# Side-chain substitutions in a nanobody against a CENP-V/GFA domain

The target is a CENP-V/GFA domain-containing protein from Pseudomonadota: MSRSGGCLCGKVRYEAKADPMMTGVCHCKNCQKQAGSAFSTLAAFQKADLSFSGEMSLYEDSDTDTGNTVKRFFCGTCGSPLYSQVPAQPDMAYLKTGTLDDTEGFVAMFHCWSSTKQDWVELNPDVPAFEQNPPG

The starting nanobody (VHH) is: QLQLVESGGGLVQPGGSLRLSCEASGFTSKYSVFYWYRQAPGKQRELVAFITNGGFISYADSVKGRFTISRDNAKNTVYLQMNSLRPEDTAIYYCAKFEGTRYLQKLYWGKGTPVTVSS

Here is the predicted structure of the unmutated complex.
């Protein structure tokens, strides 16, 4: 995987100065809708390790069941989702790996929210899958 | 050749402590995860804890606050410090490591190290 990427139209670009802390797949319904896909592929970074250029739009995705709000950043011109941030971890950014310049070598260290995974998606049984988020 | 070698298991009294170690060799992926699993007799194997190369950590609820996972990247070694041990912690403890490349995404297992908590 590269350390650089951006949105479809090129107006938003980013670079990371370190490797991600983890890489994984989220199957929750909100990630499916935001990605327009059966799941979202994510790389977690410390926010200080990411540099962005160009303006992003923000959607504040409220989840009344958990009380958490997820900040979802995307390109307002082309709609590409770029990263998410949760208030409980303000120093972390969950980058959408589909926006990397080179996506080869992506590895799912684990799957989250397998309880809402689309039935046709088959998971590698050697990779841990959690019904919701990994425990604490 | 990929290998995982656990050590540090043994017999301990309730309330005691043990430190498990697992040394990995031959692994080259920068997207690596060390896992500790355990399997008690007649039960399914369960995840105990994991730690990523970037320091992301997760613990099973049954061990949270009593067990601490850590890694030494220079020695390619993961540790499990087990404190306040209980008879229900009796199991074979397995080290596992994920090796992910473009062509192969596989979880590798050690042979296990037995832990018995009994008076």
């Amino acid at each position: 995987m590269s350390r650089s990427g951006g949105c479809l139209c090129g107006k938003v670009r980013y670079e990371a100065k370190a490797d991600p802390m983890m890489t994984g797949v989220c199957h929750c319904k909100n990630c499916q809708k935001q990605a327009g896909s059966a799941f979202s592929t994510l790389a977690a970074f410390q926010k200080a390790d990411l540099s962005f250029s160009g303006e992003m739009s923000l959607y504040e995705d409220s989840d009344t069941d958990t009380g958490n709000t997820v900040k979802r950043f995307f390109c307002g011109t082309c709609g590409s989702p770029l990263y998410s941030q949760v208030p409980a971890q303000p120093d972390m950014a969950y980058l959408k790996t589909g926006t990397l310049d080179d996506t080869e070598g992506f590895v799912a260290m684990f799957h989250c929210w397998s309880s809402t995974k689309q039935d046709w998606v088959e998971l590698n049984p050697d990779v841990p899958a959690f019904e919701q988020n990994p425990p604490g | 050749q990929l290998q995982l070698v656990e050590s540090g298991g043994g017999l301990v009294q309730p309330g005691g402590s043990l430190r498990l170690s697992c040394e990995a060799s031959g692994f080259t992926s920068k997207y690596s995860v060390f896992y500790w699993y355990r399997q008690a007799p007649g039960k399914q194997r369960e995840l105990v804890a994991f730690i990523t190369n970037g320091g992301f950590i997760s613990y099973a609820d049954s061990v949270k606050g009593r067990f601490t996972i850590s890694r030494d990247n220079a020695k390619n070694t993961v540790y499990l410090q087990m404190n306040s041990l209980r008879p229900e912690d009796t199991a074979i403890y397995y080290c596992a490591k994920f090796e992910g490349t473009r062509y192969l995404q596989k979880l590798y297992w050690g042979k296990g190290t037995p832990v018995t908590v009994s008076s």

Numbering is sequential along each chain rather than by an antibody scheme. All structures and effects on binding are computed, not measured.

The site combines hydrophobic target residues (M21, M22, V107, M109, F110, P128, F130) with acidic loop residues (D19, E104, D126). The binder lays F50 and F56 against the hydrophobic surface, while its Y35, T52, S58 and Q105 hydrogen-bond to the target backbone. Each trial modifies the best design so far and is compared with it; only improvements are carried forward.

## 1. Y35F/T52L/Q105Y

With Y35F/T52L/Q105Y, the modelled interface deteriorates sharply. The original side chains hydrogen-bond to the target backbone at M109, M21 and F106, respectively. Phenylalanine and leucine lack the necessary hydroxyls, a plausible cause, although the variant cannot be placed reliably.

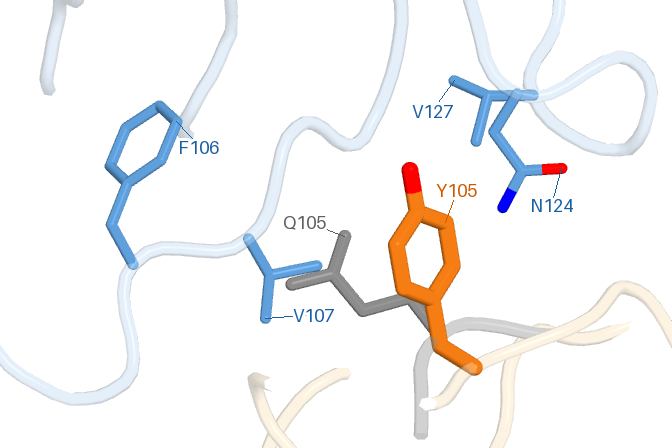
Q105Y overlaid on the earlier pose near target F106 and N124, with the old side chain gray, the new one orange and the target blue. The close-ups each come from a single predicted structure, whose polar contacts are dashed; only those that persist from model to model count as bonds in the text.

## 2. G54D/S58V/Y59N

G54D/S58V/Y59N leaves predicted affinity about the same. Binder V58 trades a hydrogen bond to target P135 for packing against F130, P134 and P135, and binder D54 meets target M21. Added packing may offset the lost bond.

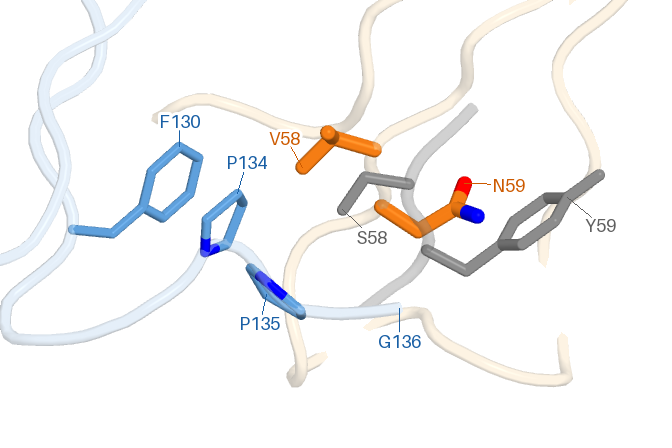
S58V and Y59N beside target F130, P134, P135 and G136.

## 3. Y31F/F50Q/Y59F

Y31F/F50Q/Y59F is expected to reduce affinity greatly, and no dependable pose emerges. Two substitutions merely remove hydroxyls, whereas F50Q puts a polar amide where a ring lay against target F110 and F130. It is the likeliest cause, though not tested alone.

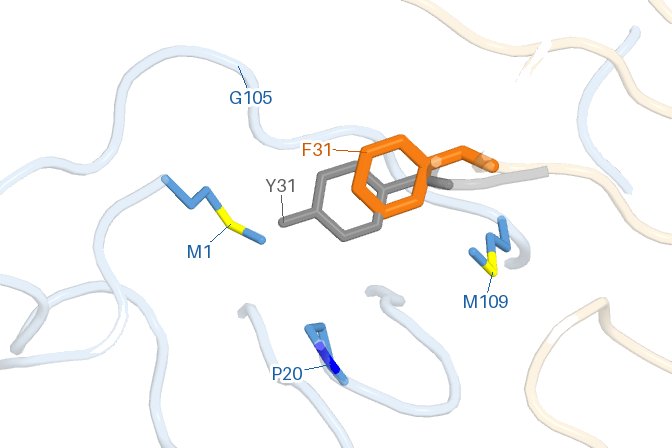
Y31F near target M1, P20, G105 and M109.

## 4. F56Y/T101D

The modelled interface improves with F56Y/T101D, and both are carried forward. Binder Y56 leaves target F110 and P134, keeps M22, and reaches M21, A44, M92 and Y94, hydrogen-bonding to the last. Since binder D101 only grazes target V107, the tyrosine's combination of ring and hydroxyl is a plausible explanation, but the two effects are not separated.

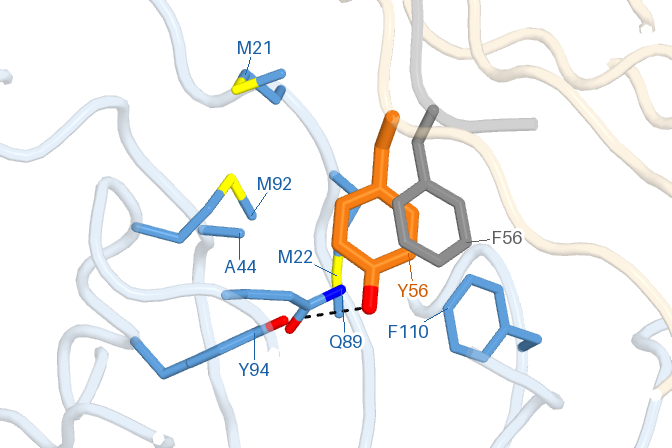
F56Y among target M21, M22, A44, M92, Y94 and F110.

## 5. N53S/S58T

N53S/S58T is expected to reduce affinity. Binder T58 packs against target F130 and P134 but gives up serine's bond to P135, while binder S53 loses a marginal contact with target M109. The new packing apparently fails to compensate.

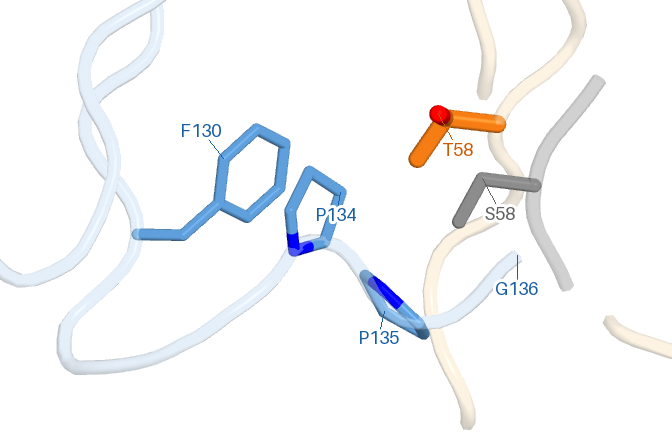
S58T beside target F130, P134 and P135.

## 6. F98W/E99D

After F98W/E99D, the modelled interface deteriorates. Binder W98 retains target V107 and V127 but loses M109, and the pose shifts, perhaps to accommodate the larger ring. Binder position 99 makes no stable contact before or after.

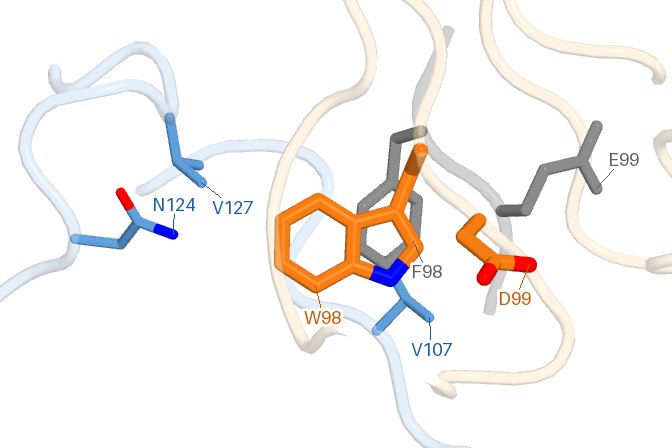
F98W/E99D near target V107, N124 and V127, with the old binder overlaid on the new pose.

## 7. S58T/F98W/L104I

S58T/F98W/L104I is expected to reduce affinity. Again binder T58 lacks the bond to target P135, and binder W98 loses target M109, while I104 does not engage the target. These losses may outweigh a new hydrogen bond from binder Y37 to the backbone of target D126.

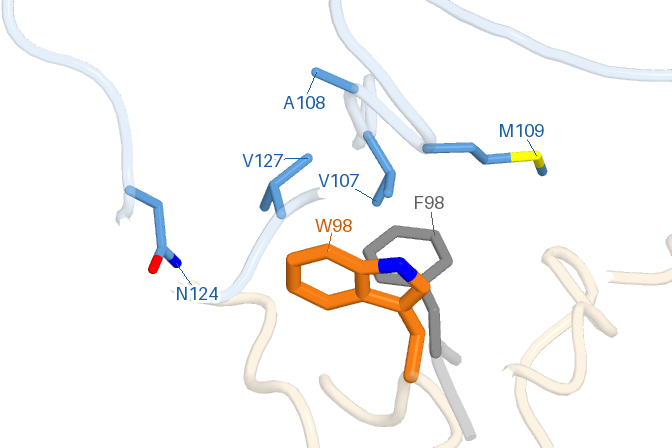
F98W near target V107, M109 and V127, with the old binder overlaid on the new pose.

## 8. S32D/S58T/F98W

With S32D/S58T/F98W, the modelled interface improves, and all three are kept. In a shifted pose, binder T58 packs against target F130 and P134, and binder Y31, Y37 and L47 gain target F106, D126 and P128, respectively. The contrast with trial 7 suggests a role for S32D, although L104I is also absent. Binder D32 only brushes target M109, so its contacts do not explain the reversal.

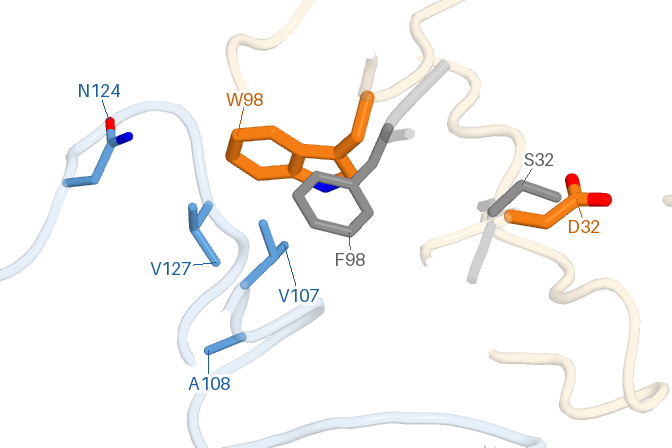
F98W and S32D near target V107, A108 and V127, with the old binder overlaid on the new pose.

## 9. T52V/W98L

T52V/W98L is expected to reduce affinity substantially. Valine matches threonine's shape but cannot hydrogen-bond to the backbone of target M21, and leucine scarcely reaches target V107 and V127, where tryptophan packed. Either loss could contribute.

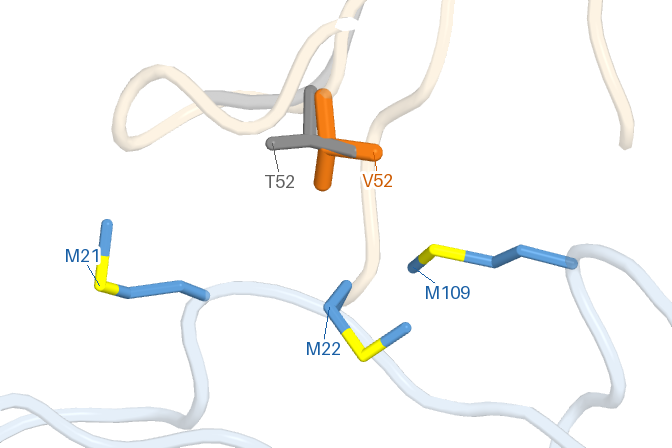
T52V beside target M21, M22 and M109.

## 10. Y56A/L107I

The modelled interface deteriorates markedly with Y56A/L107I. Binder A56 touches target M21 and M22 but loses F110, whereas binder I107 keeps target D126 and adds V127. The missing aromatic ring therefore seems the more probable cause.

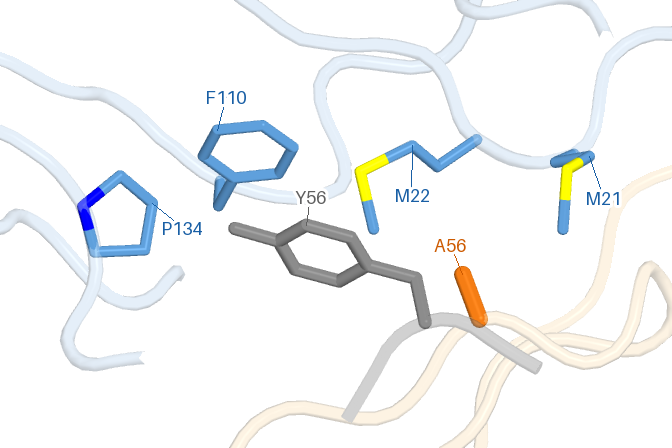
Y56A near target M21, M22, F110 and P134.

## 11. Y35V/F50N

A large reduction in affinity is expected from Y35V/F50N, whose bound position is uncertain. The substitutions remove the hydroxyl that bonded to target M109 and the rings that covered F110, P128 and F130. Smaller side chains presumably leave this surface poorly filled.

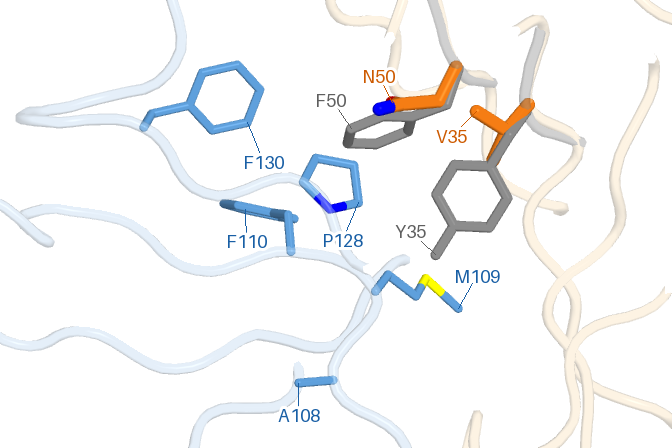
Y35V/F50N overlaid on the earlier pose near target M109, F110, P128 and F130.

## 12. F50Y/Y59T/Y103G

F50Y/Y59T/Y103G makes the modelled interface deteriorate severely. Binder Y50 still covers target F110 and F130, though its hydroxyl may be costly to bury. Binder G103 loses packing against target E104, and neighbouring binder R102 loses its backbone bond to target G105, possibly because glycine loosens CDR3.

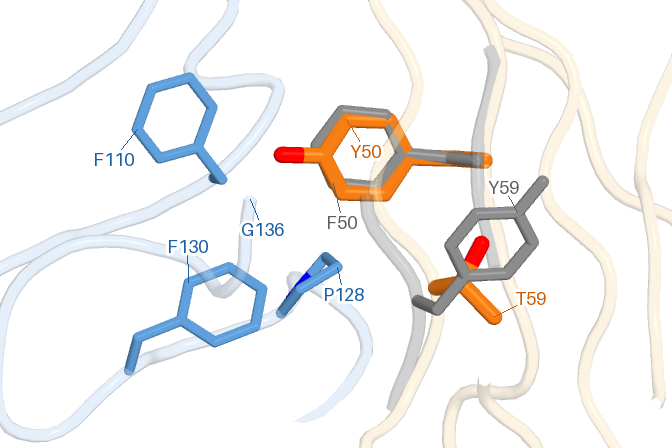
F50Y and Y59T near target F110, P128, F130 and G136.

## 13. Y31L/F50M

Y31L/F50M is expected to reduce affinity. Binder L31 keeps target M109 but exchanges T23, F106 and V107 for P20. Binder M50 holds target F110 but loses F130, suggesting that a flexible chain spans this aromatic pair less well than a ring.

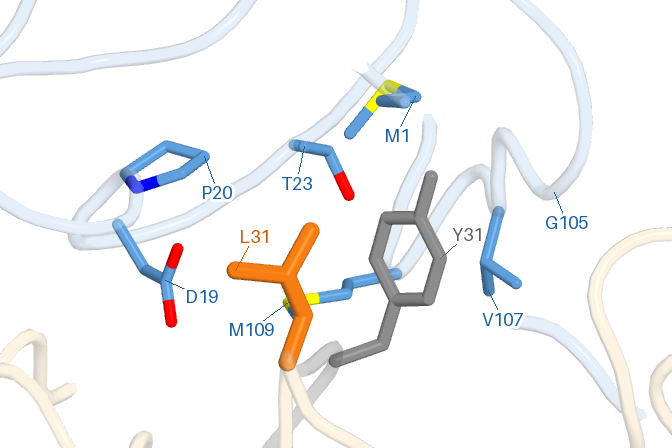
Y31L among target P20, T23, V107 and M109.

## 14. V33Y/Y35N/Y103H

Under V33Y/Y35N/Y103H, the modelled interface deteriorates steeply. With no trustworthy pose, explanations are tentative: binder Y33 may crowd target M109 where valine fitted, and binder N35 may be too short to reach that residue's backbone.

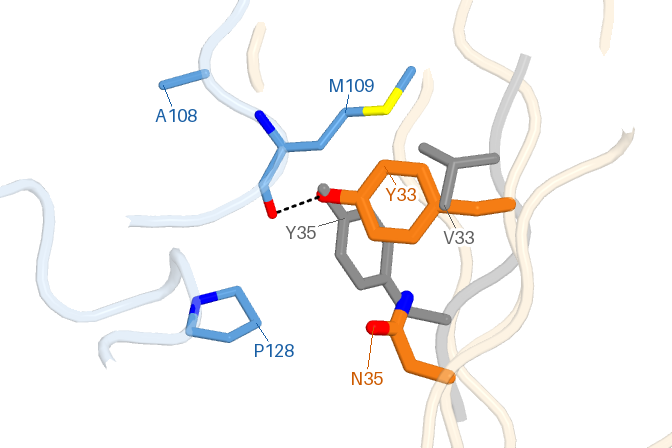
V33Y and Y35N beside target A108, M109 and P128.

## 15. Y31A/Y103V

Predicted affinity is essentially unchanged by Y31A/Y103V. Binder A31 retains target V107 but loses T23, F106 and M109, and binder V103 hardly reaches target E104. Both rings appear dispensable despite their contacts, which strengthens the suspicion that binder position 50 matters in trials 3, 12 and 13.

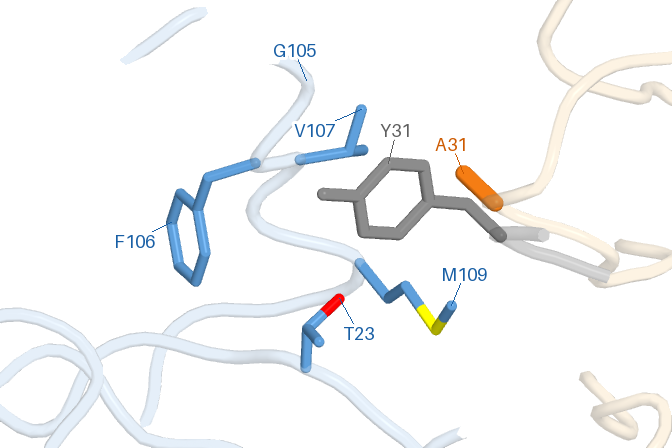
Y31A near target T23, F106, V107 and M109.

## 16. T52L/I57F

The modelled interface deteriorates with T52L/I57F. Binder L52 keeps target M22 but loses the bond to M21, while binder F57 remains peripheral. Binder Y56 also leaves target M22 and F110, so the added bulk may disturb CDR2.

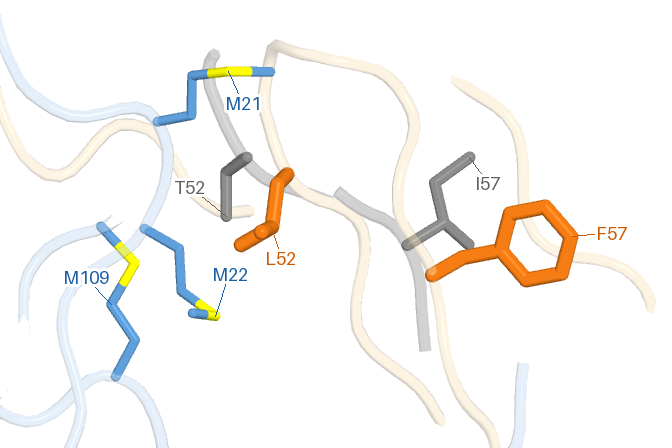
T52L/I57F with target M21, M22 and M109.

## 17. T52R/Y103W/L107G

T52R/Y103W/L107G is expected to reduce affinity strongly, and the complex cannot be modelled with confidence. A long, charged arginine probably fits poorly where threonine met target M21 and M22, and glycine removes the side chain that rested on target D126.

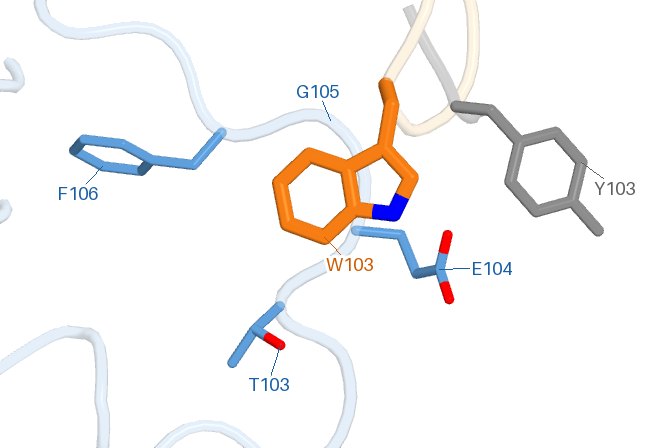
Y103W overlaid on the earlier pose near target T103, E104, G105 and F106.

## The final design and what the predictions favor

The best design comes from trial 8 and carries S32D/F56Y/S58T/F98W/T101D. Its interface is confidently modelled, and its predicted affinity is far better than that of the starting design.

Its sequence is: QLQLVESGGGLVQPGGSLRLSCEASGFTSKYDVFYWYRQAPGKQRELVAFITNGGYITYADSVKGRFTISRDNAKNTVYLQMNSLRPEDTAIYYCAKWEGDRYLQKLYWGKGTPVTVSS

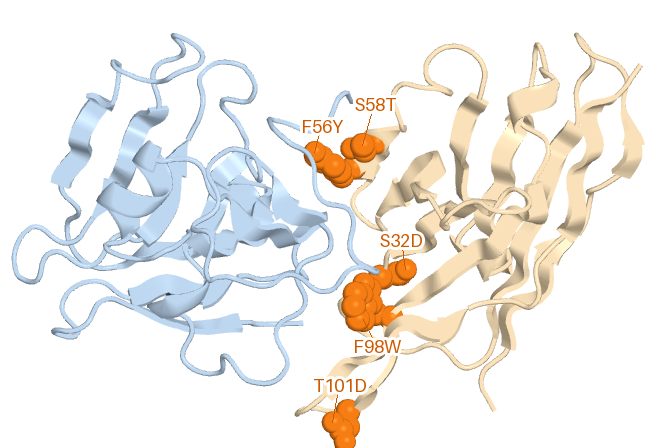
The final complex, with the target pale blue, the binder pale orange and the substituted side chains as orange spheres.

The predictions favor aromatic side chains over the target's hydrophobic surface: binder F50 against target F110 and F130, binder Y56 against target M22 and F110, and a large ring at binder position 98 against target V107 and V127. W98 and T58 are favored only in the combination that includes D32. The predictions also favor hydroxyls that reach the target backbone, from binder Y35 to target M109 and from binder T52 to target M21. Binder R102 forms salt bridges with target D102 and E104, but is never varied.

Binder positions 31 and 103 tolerate alanine and valine, respectively. The changes to avoid, as inferred from combined substitutions, are replacing binder F50 (even with tyrosine), removing the hydroxyls at 35 or 52, and losing the rings at 56 or 98.